Biochemist: This site mixes polar side chains, including asparagines and arginines, with a tryptophan and valines, so a binder has to cover greasy patches while replacing the hydrogen bonds it takes from water. It belongs to a DUF5666 domain-containing protein from Pseudomonadota, and the binder is an 82-residue minibinder.

The target is: MRMKWLAAFAVASLAAAATAHHSFSMFDMKKDVTAKGTVTEFKWTNPHAWMHVDVADAKGATTNWAIEMTSPNNLVSVGWRRSSLKPGDKVTVTYHPLVNGKAGGSLVKVVLPDGKVLENK

The starting design is: PPLDAAALSAEEVRELRAYLERRYGPDFLSQFSDPEAQVDFILRQVAQMPDPERARLVLEYGALAFDDETYEVLRRRYYRDQ

A model of the two together, with the target as the first chain:
Amino acid sequence: MRMKWLAAFAVASLAAAATAHHSFSMFDMKKDVTAKGTVTEFKWTNPHAWMHVDVADAKGATTNWAIEMTSPNNLVSVGWRRSSLKPGDKVTVTYHPLVNGKAGGSLVKVVLPDGKVLENK
Amino acid sequence: PPLDAAALSAEEVRELRAYLERRYGPDFLSQFSDPEAQVDFILRQVAQMPDPERARLVLEYGALAFDDETYEVLRRRYYRDQ
């Protein structure tokens, strides 16, 4: 029932416009950094969602990275849910770093504890 | 049925979003900055739909796509009326 109704939606739908991830001048969009860390916060907010991740150096000192994401409306279209991350989750994040070298960036993708990959689109 | 039990796939979400954008414009939720106004908009669409299965899908889309503040408003109103 639900799939038939959604298929009728799809027949009547306009072609989806590609949503480009818009780079801010503050991010180095030509560079990807990959780090393992522990999620400290996941903010399901408009106009951007955010994840905060503690990344430890070789000495065990941690730095909290603030990683910007697109809007919840965009994220749910690619499989994100408000419950996709929680504090304590061990993740591998790939992001475009800040040009100023501070601990932050714009998300490319995350690998969840179960191995699922979610992209920032 | 619970709001957060929705099993909408990413594909189903994209199809619902495309339908709503065609009817109401690409900024159909963001035109309202107030969480109560956003919830009122979704609940008005749900109430106006004659097909209860379609109405339920619009409700489920709102539950997914709202930010956390707006989702809490929706939850309170939905469970109060149940």

Structural biologist: Every structure and every effect on binding we discuss is computed, not measured. Each trial modifies the best design so far and is compared with it.

Biochemist: The first trial combines E15→V, L57→W and D68→Y. Binder E15 grazes target L6, and L57 grazes target R2, W5 and L6. D68 packs on target W44, shares a backbone hydrogen bond with it and forms a salt bridge with target R82. What happens?

Structural biologist: Predicted affinity decreases sharply, and the model finds no reliable pose. Losing the salt bridge is a plausible cause, but the three swaps can't be separated.

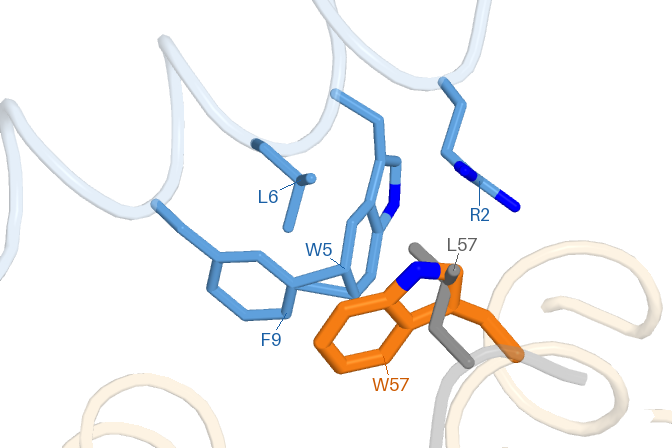
L57→W overlaid on the earlier pose near target R2, W5, L6 and F9, with the old side chain gray, the new one orange and target residues blue. These views use one predicted model apiece and draw its polar contacts as dashes; the description keeps to bonds found in a majority of the models.

Biochemist: What about E60→I, D67→Y and D68→Q? Binder E60 pairs with target R2, D67 rests on target T45, and D68 holds target W44 and R82.

Structural biologist: That variant underperforms badly in silico, with no dependable placement. It removes three acids, including arginine partners, so lost charge pairing may contribute.

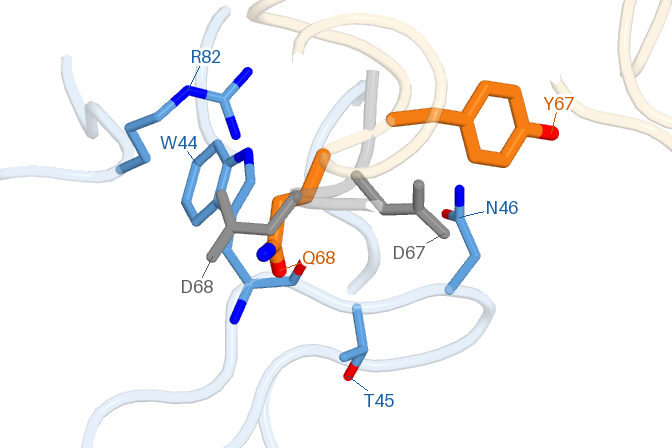
D67→Y and D68→Q overlaid on the earlier pose, with target W44, T45, N46 and R82.

Biochemist: Take R22→I, L64→F and Y71→N. Binder R22 brushes target A12, L64 lies against target R81, and Y71 against target R82.

Structural biologist: It ranks far worse, and its position on the target is uncertain. Side chains that cover arginines change size and shape, which could spoil the fit, though no single swap can be blamed.

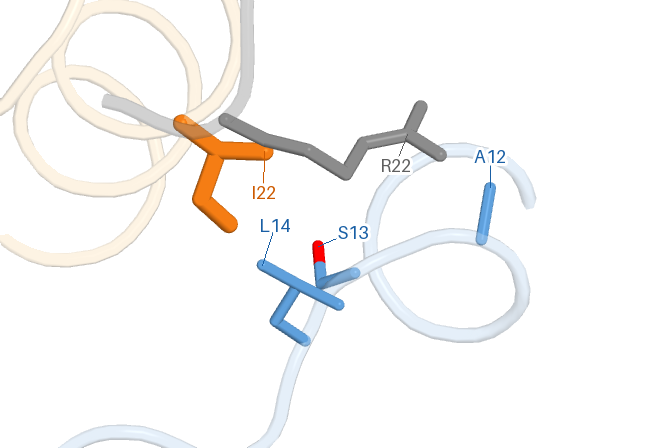
R22→I overlaid on the earlier pose, with target A12, S13 and L14.

Biochemist: And Y71→D alone, putting an acid where the binder's ring meets target R82?

Structural biologist: It is expected to be a much weaker binder, and no convincing complex forms. An aromatic ring offers arginine a broad face to lie against, and a short carboxylate apparently can't replace that, despite its opposite charge.

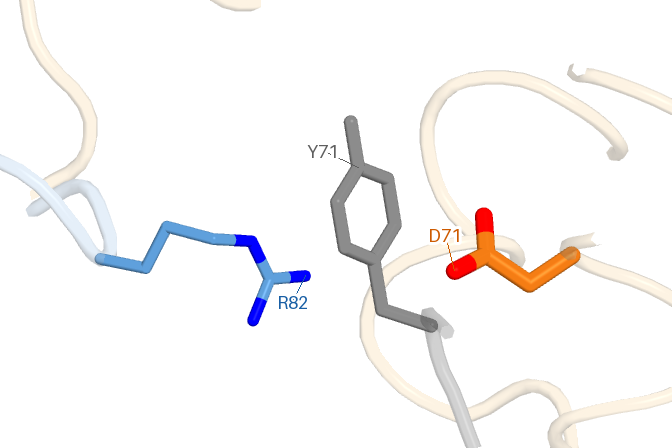
Y71→D overlaid on the earlier pose, with target R82.

Biochemist: Now R17→Q. In the binder's first helix, R17 packs on target N73 and hydrogen-bonds to its backbone and to target N74.

Structural biologist: Predicted affinity increases, and this becomes the best design so far. Q17 keeps the backbone bond and trades the bond to N74 for another to N73, while binder V13 gains packing on target S77. Glutamine's amide both donates and accepts hydrogen bonds, which probably suits an asparagine partner.

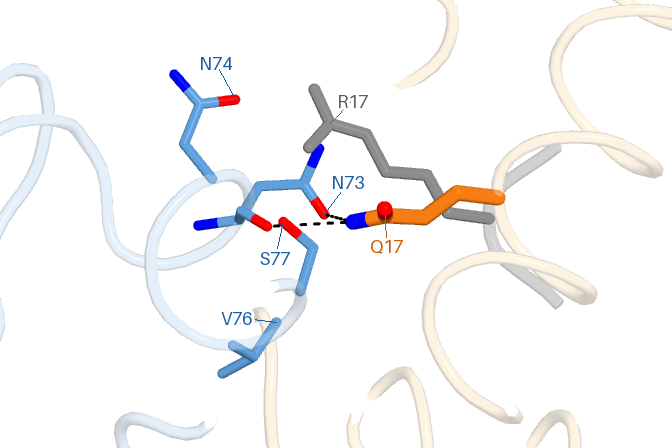
R17→Q with target N73, N74, V76 and S77.

Biochemist: With Q17 carried forward, what does R22→E do? Binder R22 only skims target A12.

Structural biologist: The ranking is essentially unchanged, so R22 stays. E22 makes no lasting contact, and the tolerance for reversed charge suggests this position contributes little.

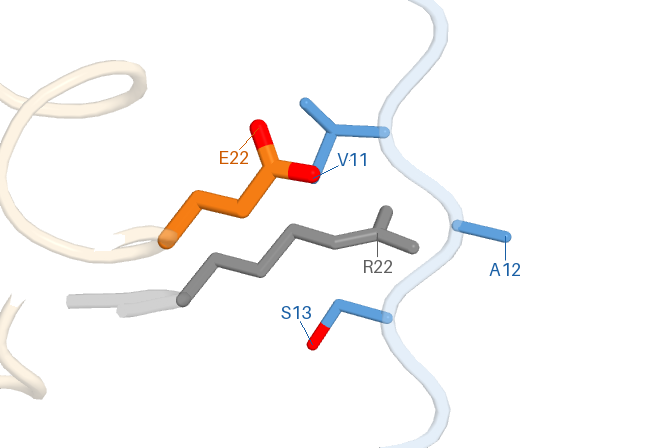
R22→E with target V11, A12 and S13.

Biochemist: Y61→F removes just a hydroxyl, from a residue in the binder's third helix that hydrogen-bonds to target N73.

Structural biologist: The design is far less likely to bind, by the model. F61 has no stable contact with the target, and binder Q17 loses its bonds to N73 too. The hydroxyl seems to support a shared network around that asparagine.

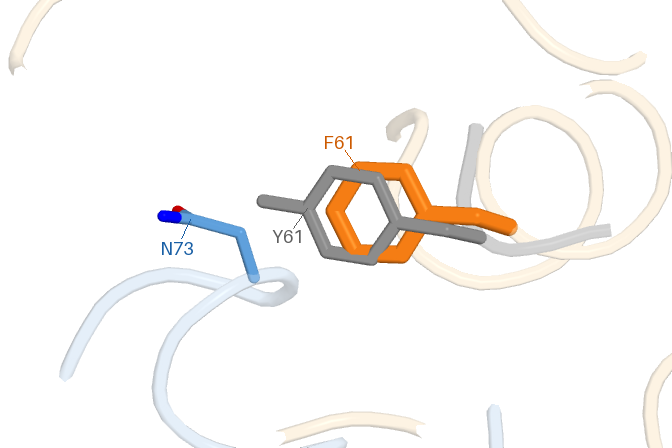
Y61→F with target N73.

Biochemist: How about E11→I, L29→Y and L64→D? Binder E11 and L29 have no regular target partner. L64 packs on target R81, and its backbone bonds to target W44.

Structural biologist: It ranks much worse, without a trustworthy pose. Aspartate may be a poor substitute for leucine's nonpolar surface against R81, but the other swaps could also disturb the binder.

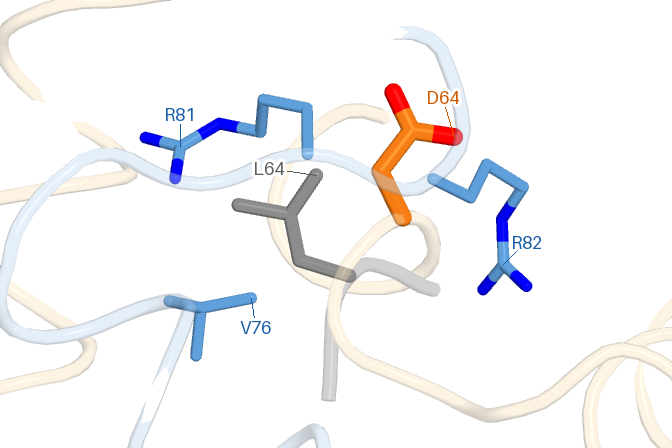
L64→D overlaid on the earlier pose, with target V76, R81 and R82.

Biochemist: Q38→E changes a residue in the binder's second helix that makes no consistent target contact.

Structural biologist: It underperforms in silico. E38 also stays off the target, yet the pose shifts: binder Q17 and Y61 each lose a bond to target N73, and D67 loses packing on target N46. The contacts don't explain why this swap moves the binder.

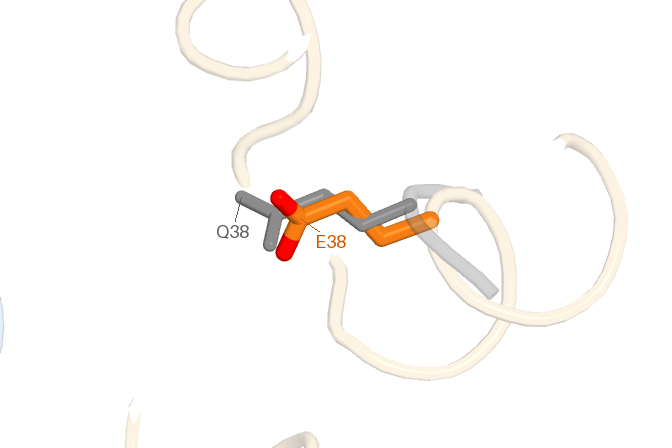
Q38→E, with no target residue close enough to be drawn.

Biochemist: Consider A7→G, Q17→H and Y71→W. Binder A7 bonds through its backbone to target R2, Q17 bonds to target N73, and Y71 packs on target R82.

Structural biologist: Predicted affinity decreases steeply. W71 still covers R82, but G7 hardly reaches R2, and H17 packs on target N73 and S77 while bonding to N74 instead. The pose moves, and binder L8, A10 and R14 lose contacts with target R81, V78 and S77, respectively. Histidine may not reproduce glutamine's pairing, though it isn't tested alone.

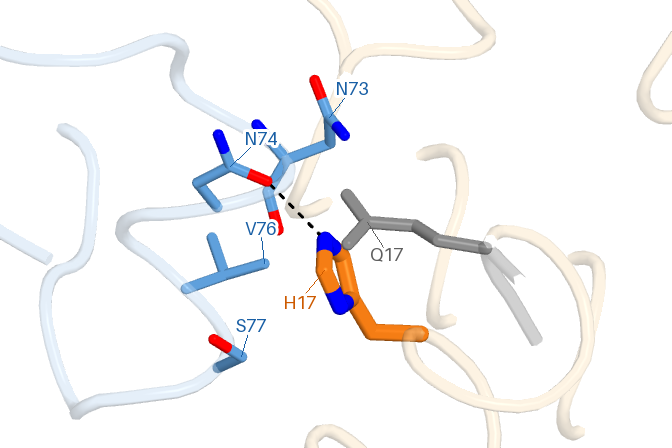
Q17→H with target N73, N74, V76 and S77.

Biochemist: What of S9→V? Binder S9 sits in the loop before the first helix and makes only glancing contact with target R81.

Structural biologist: It is expected to be a far weaker binder, and the model can't settle on a placement. So faint a contact doesn't account for that. Serine often caps the start of a helix, which valine can't do, so the binder's own shape may suffer.

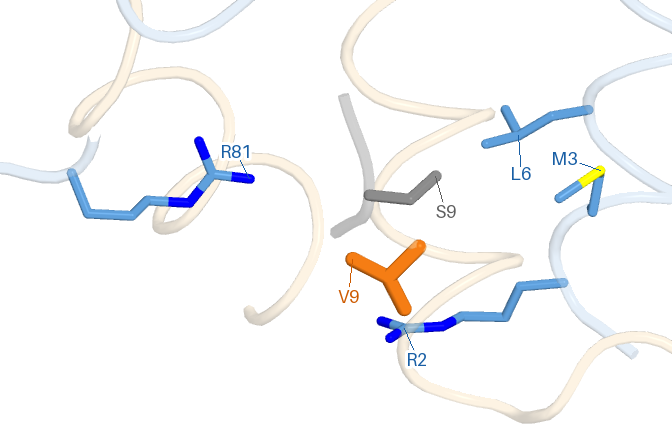
S9→V overlaid on the earlier pose, with target R2, M3, L6 and R81.

Biochemist: Then R14→A, R54→D and D68→E. Binder R14 packs on target S77 and bonds to its backbone, R54 packs on target W5, and D68 engages target W44 and R82.

Structural biologist: This underperforms by a wide margin, with no credible pose. Alanine can't make R14's side-chain bond, and glutamate keeps D68's charge but changes its reach. Either could matter, as could the reversed charge at 54.

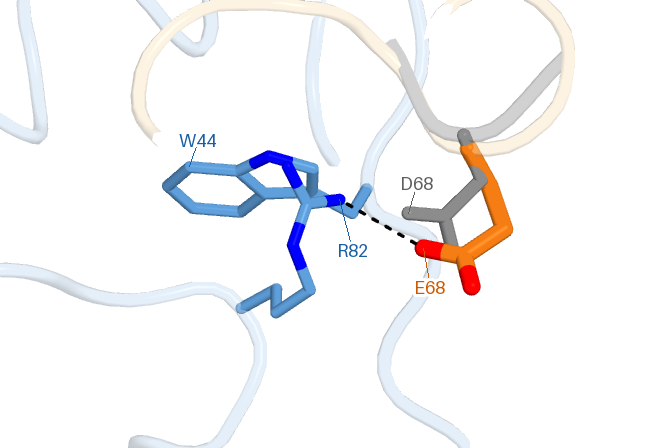
D68→E with target W44 and R82.

Biochemist: And A7→D, A10→I and A37→E? Binder A7 has its backbone bond to target R2, A10 packs on target V78, and A37 has no persistent contact.

Structural biologist: The variant outperforms in silico and becomes the best design so far. I10 packs on target G79, while D7 and E37 have no steady partners. Binder D67 gains a bond to target N46's backbone, and L64 loses its bond to target W44. Isoleucine may fill the space beside the glycine, but the credit belongs to the three swaps together.

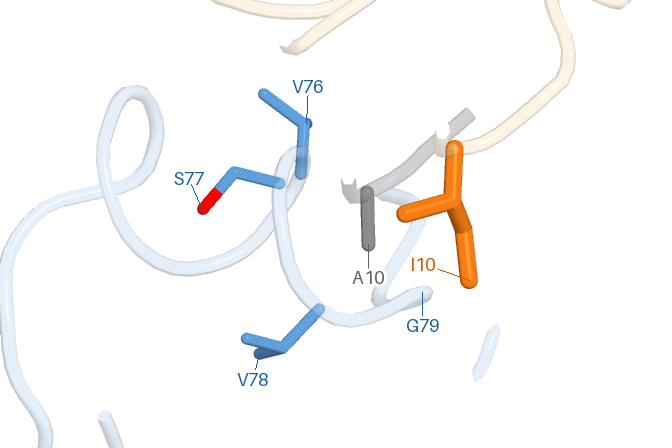
A10→I with target V76, S77, V78 and G79.

Biochemist: Keeping those three, what does D67→S do? In its binder loop, D67 now packs on target T45 and N46 and bonds to N46's backbone.

Structural biologist: It ranks worse. S67 retains T45 but loses N46 altogether. Aspartate's carboxylate probably reaches and accepts a backbone hydrogen bond that the shorter serine misses.

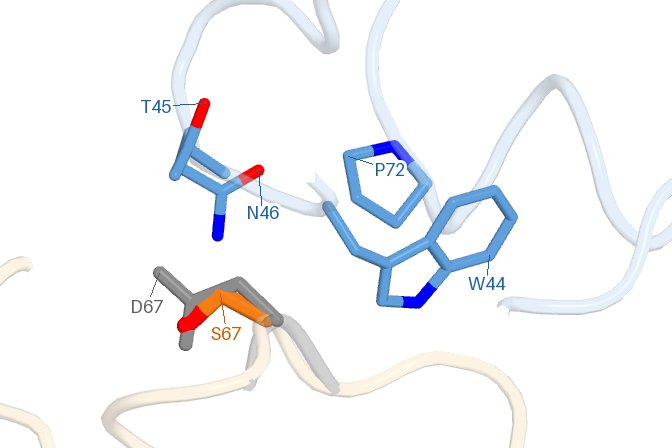
D67→S with target W44, T45, N46 and P72.

Biochemist: Take V13→A, Q48→A and F66→M. Binder V13 packs on target V76 and S77, Q48 has no regular contact, and F66's backbone bonds to target W44 and R82.

Structural biologist: By the model, it is much less likely to bind. M66 keeps the backbone bonds, but A13 scarcely reaches its partners and the pose shifts. Binder Q17 and Y61 lose their bonds to target N73. Q17 turns to target N74 and S77, and binder L64 regains its bond to W44. Less bulk at 13 may let the helix slip, though that swap isn't isolated.

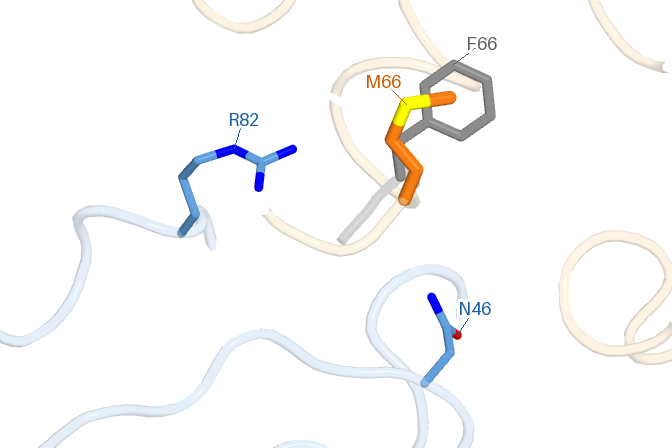
F66→M with target N46 and R82.

Biochemist: What about R54→I, F66→W and D67→M? Binder R54 now lacks a steady contact, F66 has those backbone bonds, and D67 touches target T45 and N46.

Structural biologist: Predicted affinity decreases greatly. I54 packs on target W5 and W66 keeps the backbone bonds, but M67 touches only T45. Binder V13 loses target S77, Q17 loses a bond to target N73, and A65 moves from N73 to target V76. Losing N46 echoes the serine result and may be part of the cause.

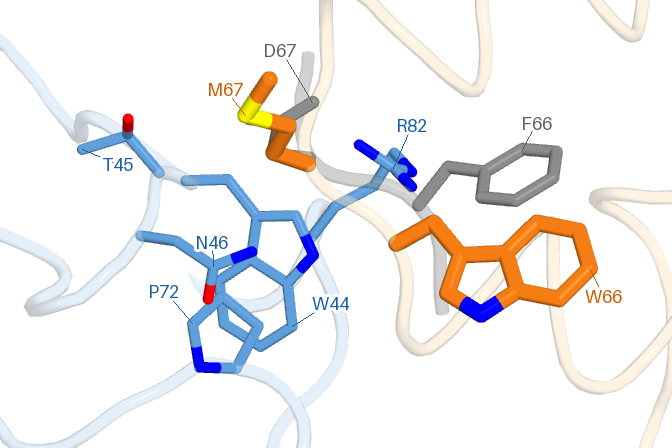
D67→M and F66→W with target W44, T45, N46, P72 and R82.

Biochemist: How does Y61→F fare in this newer background, where binder Y61 still bonds to target N73?

Structural biologist: Again it ranks far worse. F61 loses hold of the target and the pose shifts, costing binder V13 its packing on target S77, Q17 a bond to N73, and D67 its bond to target N46. The repeat strengthens the inference that this hydroxyl helps position the binder.

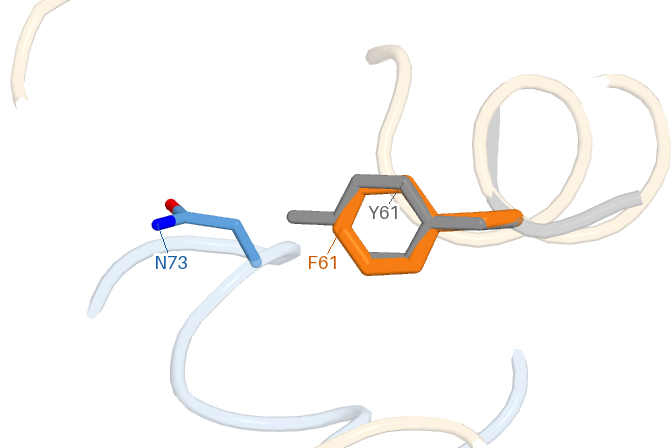
Y61→F in the newer background, with target N73.

Biochemist: And E15→P, A65→F and D68→G? Binder E15 has no lasting contact, A65 packs on target N73, and D68 holds target W44 and R82.

Structural biologist: The expected result is a much weaker binder, with no well-defined pose. Proline can break a helix, phenylalanine may crowd N73, and glycine removes the salt bridge, so each is suspect.

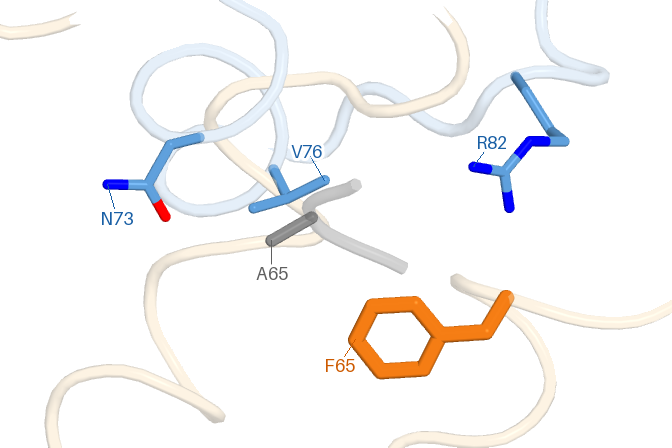
A65→F overlaid on the earlier pose, with target N73, V76 and R82.

Biochemist: Which design is best overall?

Structural biologist: The one carrying R17→Q, A7→D, A10→I and A37→E. It ranks far better than the start, and the model is confident about its interface.

Its sequence is: PPLDAADLSIEEVRELQAYLERRYGPDFLSQFSDPEEQVDFILRQVAQMPDPERARLVLEYGALAFDDETYEVLRRRYYRDQ

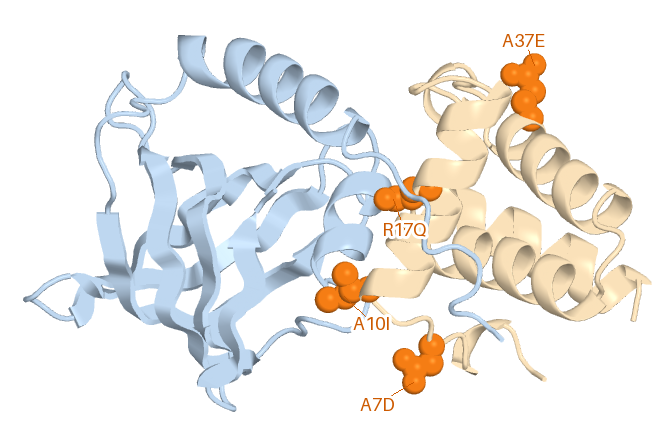
The final complex, with the target pale blue, the binder pale orange and side chains that differ from the start as orange spheres.

Biochemist: So what does this target want from a binder?

Structural biologist: The predictions favor neutral hydrogen-bonding partners for target N73: glutamine at binder position 17 and tyrosine at 61, with a small A65 alongside. They also favor an aromatic ring at 71 against target R82, and aspartate at 67 for target N46. Single swaps support the choices at 17, 61, 67 and 71.

Other preferences rest on contacts and combined swaps. Aspartate at 68 links target W44 and R82, and every variant replacing it loses a reliable pose. Binder I10, V13 and L64 provide nonpolar packing on target G79, V76 and R81, respectively, while R14 bonds to target S77. The backbones of binder L8, A63 and F66 add hydrogen bonds to the target's loops.

The predictions argue against removing the hydroxyl at 61, trading the ring at 71 for an acid, or shortening 67 to serine. They also favor keeping binder S9 and Q38, where swaps lower predicted affinity despite little or no direct contact with the target.